Mutating a nanobody against an Achromobacter VCBS protein

The target is a VCBS domain-containing protein from Achromobacter.

Target sequence, possibly a single domain of the protein: ALAVGEKLVETFTVTTADGTSSTITVTIDGTNDDPKLSGKTDGAVAEDGATTATGKLDVTDVDASDKHTWTVSNDGKGQYGIFTVDQSGNWKFELDNASDKVQALKDGEKVTDTITVTVDDGNGGTATKTITVTITGTND

Starting nanobody, numbered sequentially rather than by an antibody scheme: QVQLQESGGGLVQAGGSLRLSCAASGSIADITFTTWYRQAPGKQREWVATMNAGGTAMYASSVEGRFTLSRDNAKNTVYLQMNSLKPEDTAVYYCNLWDELNDYWGQGTQVTVSS

The predicted pose of the binder on its target:
């Protein structure tokens, strides 16, 4: 078993038909234990109802000393609103209700918006989750 | 626990500027999200801007480039700088702070932009 950062190196000499020798090196690296993400990955908003969705992702990491950094893809910009995440895994989606895309939704129409949240454990380990929010257009 | 008081609203001509303040009665260091909403007469409350604890700010498309959200933890105050105001910005503006456990809301401050 290899610890994180530990290497097993094997070297092989290969001789070609013309007598030339070459060296092949095989390196086997130990792995960092990647963190695991769980928690609320879905939400729902509506033009004429709740326009904010929130949730929390939880990180599990066997190395209790790891420091976790949370980021979102595309700077949090979705198609219909904005996702944010804090450094404890709390996330929020705010519907950009005045935008042309949201205002173009028909009564009862459902669309989705998504973002990828990444946690980095500072030791080369990462985990990701996709948050999906369903947006319902105006019902009249 | 935390009480919020908005100020800085008023009457301004189109093209003008206002700075809204949201003063908290206690520490805002543990606040996760800082958000401004607005509500015009007869319309649903709409999101204006949000800042996370790390200072990354995002804005509704209708205000992007004109409004700037900021926060001063030492003064327990959140600000919304509103430039290039339009009559469509007329609304009551509400400050919201969320600390993972609690929502805190102000009473709102009226902004009126005349044409």
């Amino acid at each position: 078993a290899l610890a994180v950062g530990e290497k097993l190196v094997e070297t092989f000499t290969v001789t070609t038909a013309d007598g030339t020798s070459s060296t092949i090196t095989v390196t086997i690296d130990g792995t960092n234990d990647d963190p695991k993400l769980s928690g609320k990955t879905d939400g729902a908003v509506a033009e004429d109802g709740a326009t904010t969705a929130t949730g929390k992702l939880d990180v599990t990491d066997v190395d209790a000393s790891d420091k976790h950094t949370w980021t979102v893809s595309n700077d949090g910009k979705g198609q219909y609103g904005i996702f944010t995440v804090d450094q404890s895994g709390n996330w929020k989606f705010e519907l950009d209700n005045a935008s042309d895309k949201v205002q173009a939704l028909k009564d009862g129409e459902k669309v989705t918006d998504t973002i990828t949240v990444t946690v980095d454990d500072g030791n080369g380990g990462t985990a990701t989750k996709t948050i999906t929010v369903t947006i319902t257009g105006t019902n009249d | 626990q935390v009480q919020l008081q908005e100020s800085g609203g008023g009457l301004v001509q189109a093209g003008g500027s206002l700075r809204l303040s949201c003063a908290a009665s206690g520490s805002i260091a543990d606040i996760t999200f800082t958000t401004w909403y607005r509500q015009a007469p007869g319309k649903q409350r709409e999101w204006v801007a949000t800042m996370n604890a790390g200072g990354t700010a995002m804005y509704a498309s209708s205000v992007e480039g004109r409004f700037t959200l900021s926060r001063d933890n030492a003064k327990n105050t959140v600000y919304l700088q509103m430039n290039s105001l339009k009559p469509e910005d007329t609304a009551v503006y509400y400050c919201n702070l969320w600390d993972e456990l609690n929502d805190y809301w102000g009473q709102g401050t009226q902004v009126t932009v005349s044409s």

Every structure and every effect on binding here comes from a computer model's assessment of the interface, not from measurement.

Problem: What do T35N in the nanobody's CDR1 and W98D in its CDR3 do together?

Solution: Predicted affinity decreases, so the starting design remains the baseline. There, W98 rests against target N90, while T35 only grazes target K92 and E94. The mutant cannot be placed reliably. Trading a broad ring for a short acid may remove useful packing, but the two mutations cannot be judged separately.

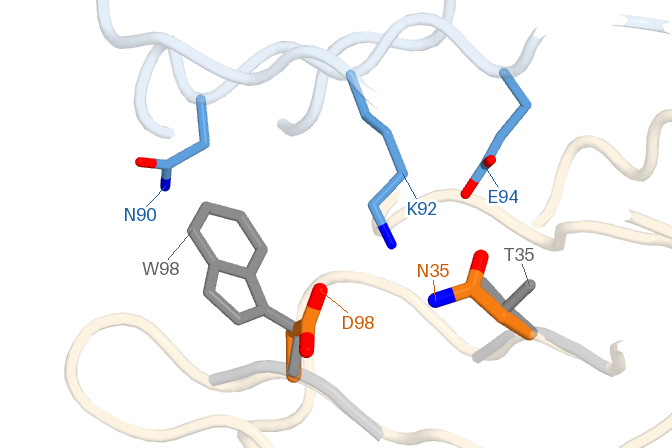
W98D and T35N, overlaid on the baseline pose near target N90, K92 and E94, with old side chains gray, new ones orange and target residues blue. Only one of the repeated predictions is pictured each time, with dashes for its possible hydrogen bonds; the description keeps to bonds found in a majority of the models.

Problem: How does W98D fare alongside the CDR1 mutations D30K and T32D?

Solution: This mutant comes out far behind in the prediction, with no dependable pose. Binder D30 has no lasting contact to lose, but T32 hydrogen bonds to target D86. An aspartate at 32 would put like charges side by side, plausibly adding to the cost of removing the tryptophan.

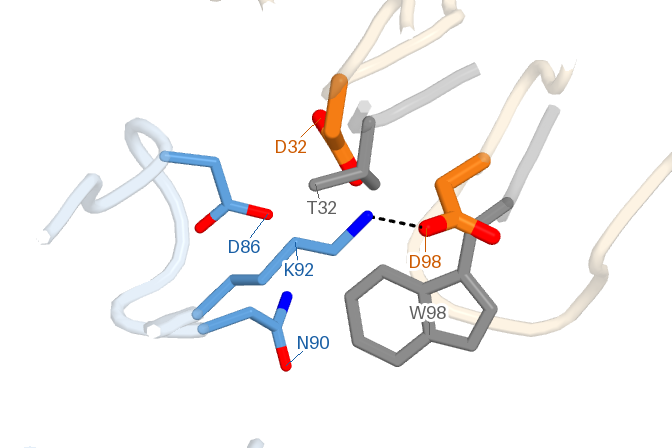
T32D and W98D, with target D86, N90 and K92.

Problem: What about M58E in CDR2, paired with W98L?

Solution: The pair is expected to make a much weaker binder, whose position is uncertain. Binder M58 lies against target D75 and I82, so glutamate may be repelled by the aspartate. Leucine keeps position 98 hydrophobic but lacks the flat ring that meets target N90. Either could be responsible.

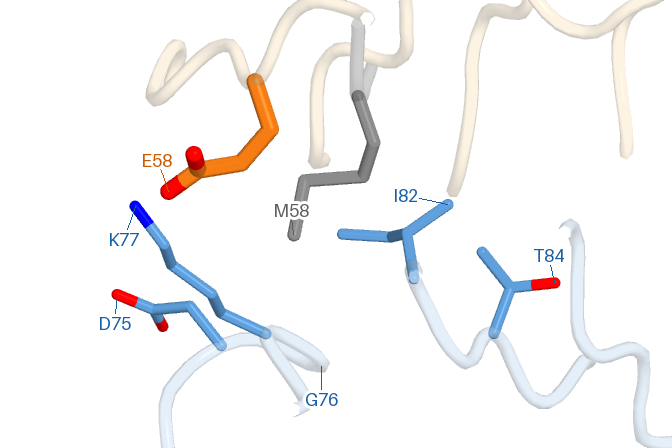
M58E beside target D75, I82 and T84.

Problem: What does M58K do alone?

Solution: Predicted affinity is essentially unchanged, and the baseline keeps its methionine. The lysine still leans on target I82, and it forms a salt bridge with target D75 and a hydrogen bond to that residue's backbone. Binder T32 also gains contact with target N90, and binder N52 bonds to the backbone of target V85. These additions bring no net benefit, perhaps because polar groups must give up water to pair.

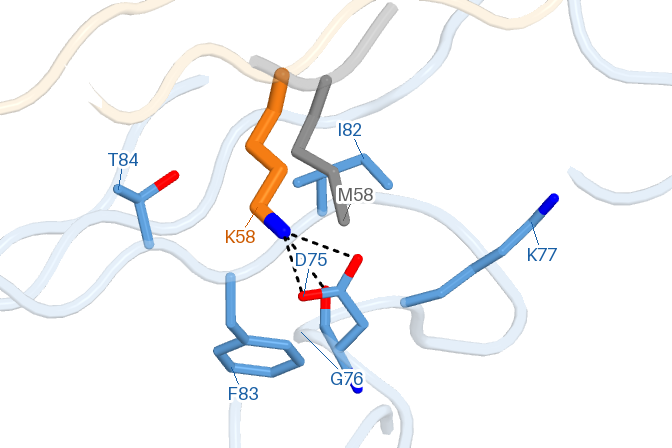
M58K with target D75, G76 and I82.

Problem: How does the nanobody respond to T35D with M58Q?

Solution: Predicted affinity drops sharply, and no trustworthy pose emerges. Binder T35 sits near target K92 and E94, where a new acid might be repelled by the glutamate. Glutamine at 58 is also a more polar partner for target I82 than methionine is. Both explanations are inferred from the baseline structure.

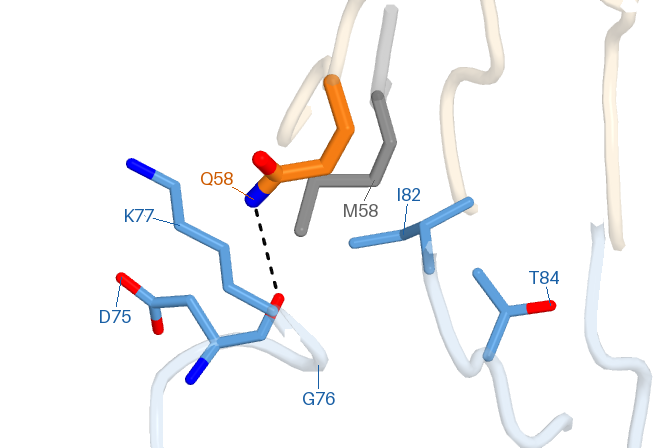
M58Q near target D75, I82 and T84.

Problem: What follows from T50H in CDR2 plus W98Q and E100Q in CDR3?

Solution: The prediction puts this mutant far behind and leaves its placement unresolved. In the baseline, W98 and E100 both touch target N90, so that patch is altered twice over. Binder T50 only skims target T84 and E94, and a bulkier histidine may fit poorly there.

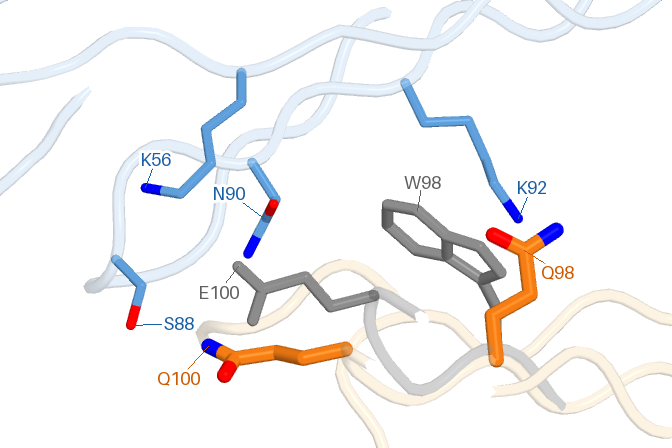
E100Q and W98Q, overlaid on the baseline pose with target K56, N90 and K92.

Problem: What if F33D in CDR1 joins N52F and M58Y in CDR2?

Solution: A weaker binder is expected. Binder F33 spreads across target T84, N90, W91 and K92, a strand surface that a small charged side chain would struggle to cover. The other mutations add rings near target V85 and I82, but without a credible pose their contributions are unknown.

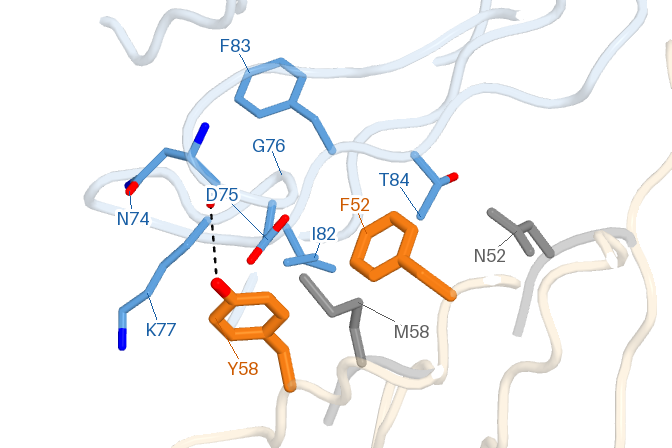
M58Y and N52F, with target D75, I82, F83 and T84.

Problem: How do the more conservative F33L and N52S compare with the baseline?

Solution: They come out far behind in the prediction, with no settled binding position. Binder N52 barely reaches target V85, which makes the loss of the well-packed F33 ring the likelier cause, though this pair does not isolate it.

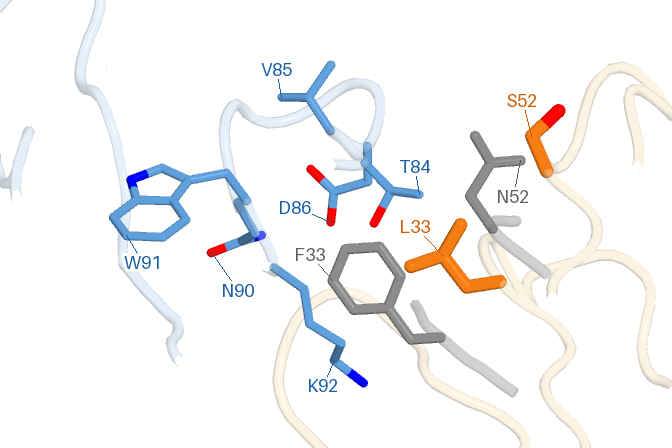
F33L and N52S, with target T84, V85, N90 and W91.

Problem: What happens with T32S and M58Y?

Solution: Predicted affinity increases, and both mutations enter the baseline. Serine retains threonine's hydroxyl, along with its hydrogen bond and packing against target D86. Y58 lies on target I82 and T84, where methionine met D75 and I82, and binder E100 gains contact with target K56. The ring may suit that strand surface, but neither mutation can take the credit alone.

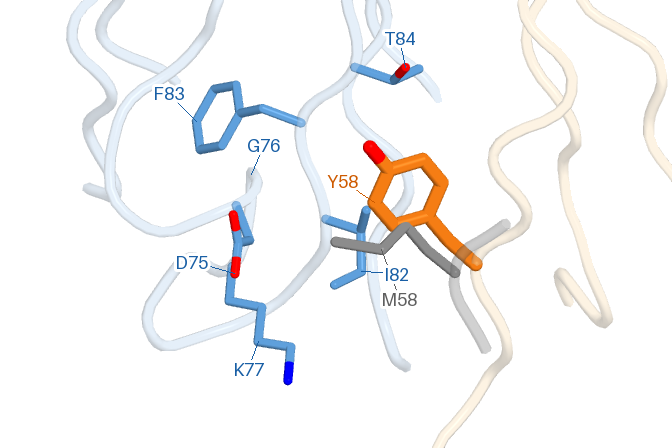
M58Y beside target D75, I82 and T84.

Problem: On this baseline, what is the effect of F33Q?

Solution: The prediction is about level, and F33 stays. Glutamine gives up the ring's contacts with target N90, W91 and K92, but it still touches target T84 and now hydrogen bonds to it. Binder S32 loses its bond to target D86. Meanwhile binder Y58 bonds to the backbone of target D75, and binder S61 and W98 reach target S99 and W91 respectively. The gains may simply offset the losses.

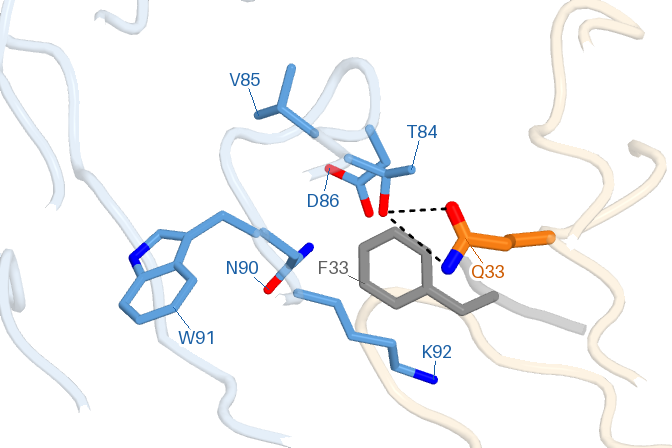
F33Q with target T84, N90, W91 and K92.

Problem: Where does F33Y with Y58S land?

Solution: It lands far behind in the prediction, and its pose is unreliable. Serine is probably too short to replace Y58 against target I82 and T84. Tyrosine at 33 keeps the ring but adds a hydroxyl that may lack room or a partner.

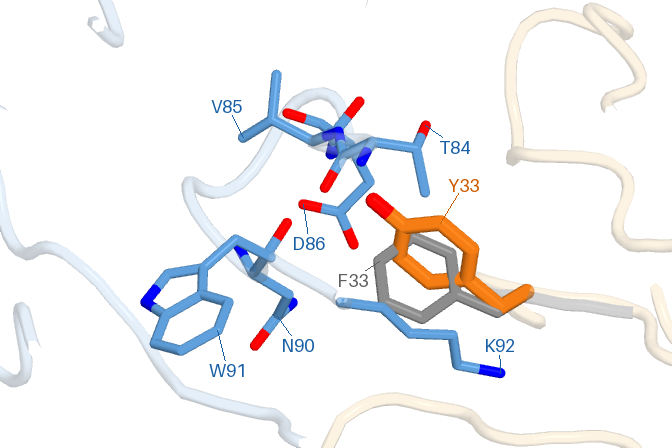
F33Y, overlaid on the baseline pose near target T84, N90 and W91.

Problem: What do S32L, F33V and N52D do as a group?

Solution: Predicted affinity falls steeply, with no convincing complex to inspect. Leucine has no hydroxyl to offer target D86, and valine cannot span the surface that F33 covers. Binder N52 only brushes target T84 and V85, so its contacts say little about the effect of aspartate.

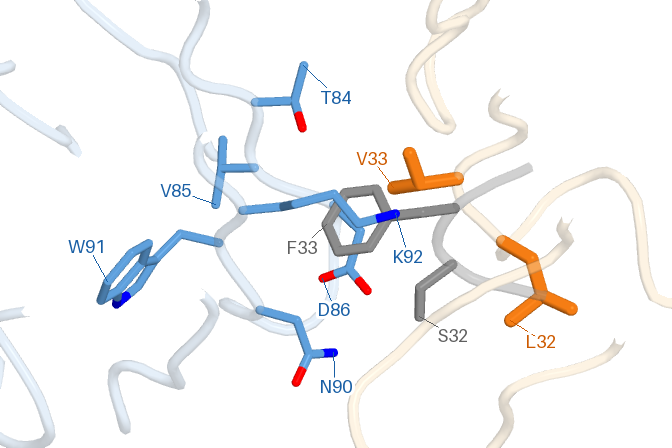
F33V and S32L, with target T84, D86, N90 and W91.

Problem: What does W98D do by itself?

Solution: The mutant is expected to be a far weaker binder, and this time a single mutation is responsible. In the current baseline W98 lies against target T54 and N90, and with aspartate there the nanobody has no well-defined pose. Lost packing and an added negative charge facing an acidic target could both contribute.

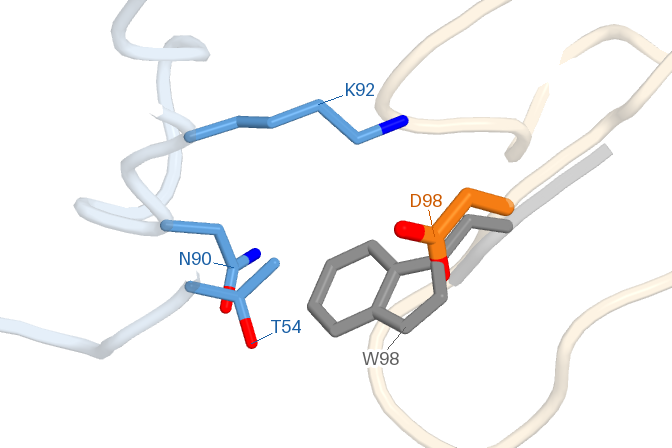
W98D near target T54, N90 and K92.

Problem: What if S32T restores the original threonine, together with F33Y and N52D?

Solution: Predicted affinity decreases greatly, and the placement is again doubtful. Threonine bonded to target D86 in the starting design, so it is an unlikely sole cause. Both mutants carrying F33Y have fared badly, hinting that its hydroxyl is unwelcome, but N52D, near target T84 and V85, cannot be excluded here.

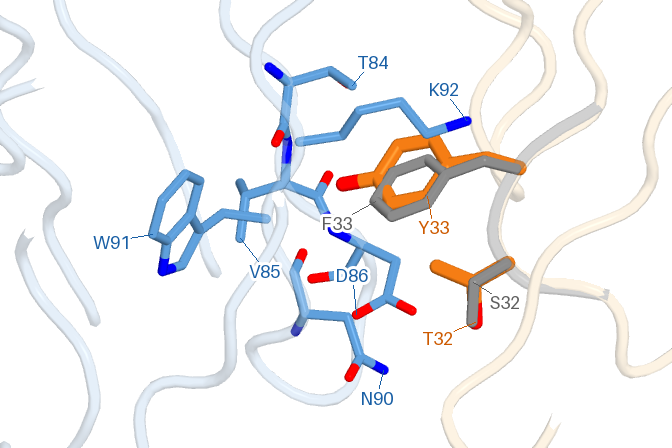
F33Y and S32T, overlaid on the baseline pose with target T84, D86 and W91.

Problem: How about N52D and Y58R in CDR2, with N102G in CDR3?

Solution: This mutant comes out ahead in the prediction and becomes the baseline. R58 preserves the packing on target I82 and T84 and adds a hydrogen bond to the backbone of target D75. Arginine's long stem and positive tip seem suited to a hydrophobic patch beside an acidic loop. Binder D52 only grazes target V85, and position 102 has no steady contact before or after. Nearby, binder E100 gains a salt bridge to target K56, plus a hydrogen bond and packing with target N90. Glycine might let CDR3 settle differently, but the gain belongs to the three mutations jointly.

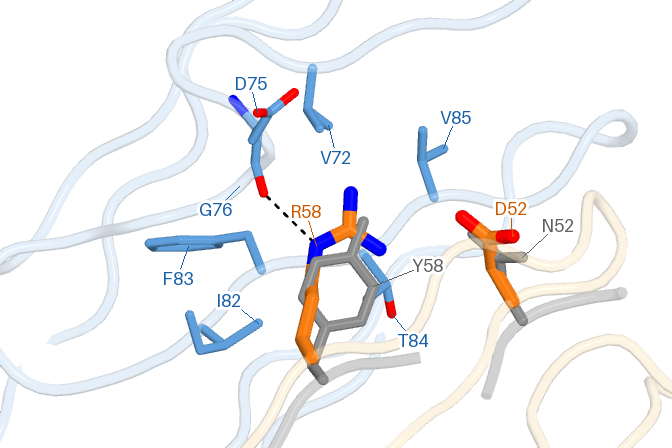
Y58R and N52D, with target D75, I82, T84 and V85.

Problem: What is the effect of F33L with nothing else changed?

Solution: Predicted affinity decreases, so phenylalanine is retained. The ring covers target T84, V85, N90, W91 and K92, whereas leucine reaches only T84. The binder also loses the links from its S32, T35 and E100 to target D86, K92 and K56 respectively. New contacts from binder Q44 to the backbone of target G49 and from binder W98 to target K92 apparently do not compensate. Hydrophobicity alone seems insufficient: leucine offers neither the ring's reach nor glutamine's hydrogen bond.

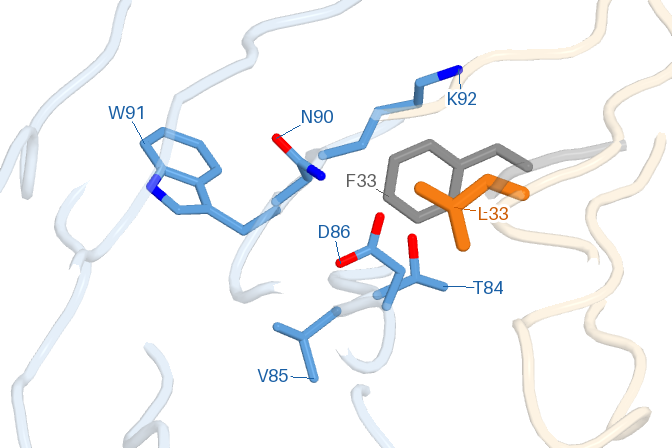
F33L with target T84, V85, N90, W91 and K92.

Problem: What does L101D in CDR3 do?

Solution: It is expected to give a stronger binder, and it is kept. Neither leucine nor aspartate makes steady contact with the target here, so the contacts do not explain the gain.

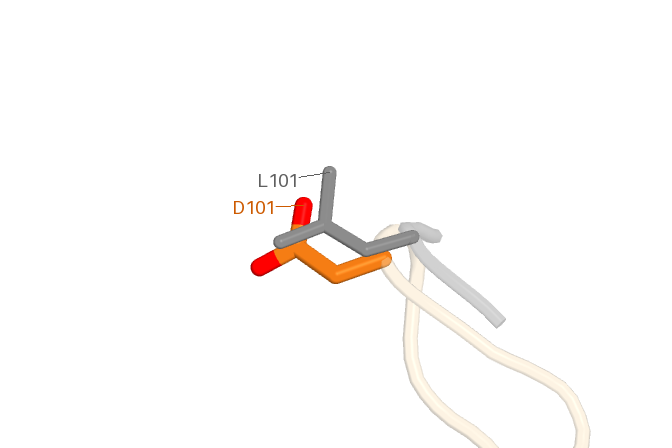
L101D, with no target residue close enough to draw.

That mutant is the best design overall and comes out far ahead of the start in the prediction, with a confidently modelled interface. Relative to the starting nanobody, it carries T32S, N52D, M58R, L101D and N102G.

Final sequence: QVQLQESGGGLVQAGGSLRLSCAASGSIADISFTTWYRQAPGKQREWVATMDAGGTARYASSVEGRFTLSRDNAKNTVYLQMNSLKPEDTAVYYCNLWDEDGDYWGQGTQVTVSS

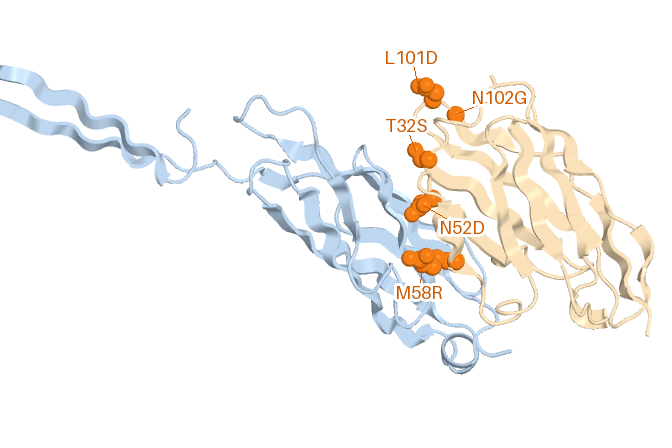
The final complex, with the target pale blue, the nanobody pale orange and side chains that differ from the start as orange spheres.

For this target, the predictions favor aromatic rings laid across its strands: binder F33 over target T84 to D86 and N90 to K92, and binder W98 against target N90. Around these they favor a small hydroxyl side chain at 32 for target D86, threonine at 35 for target K92, and glutamate at 100 for target K56 and N90. Position 58 accepts several side chains large enough to lie on target I82, and the best design uses arginine, which also bonds to the backbone of target D75. The framework takes part too, although these positions were never varied: binder Y37 bonds to target E94, W47 covers target I82, E94 and D96, S61 bonds to target D96, and Q44 touches target D48.

The predictions argue most directly against aspartate at 98 and leucine at 33, where glutamine merely breaks even. Acids at 32, 33, 35 and 58, tyrosine or valine at 33, and serine at 58 also look unfavorable, though they were tested only in combinations. Negative charge need not be avoided everywhere on the binder: the best predicted design adds aspartates at 52 and 101, where there is little or no contact with the target to disturb.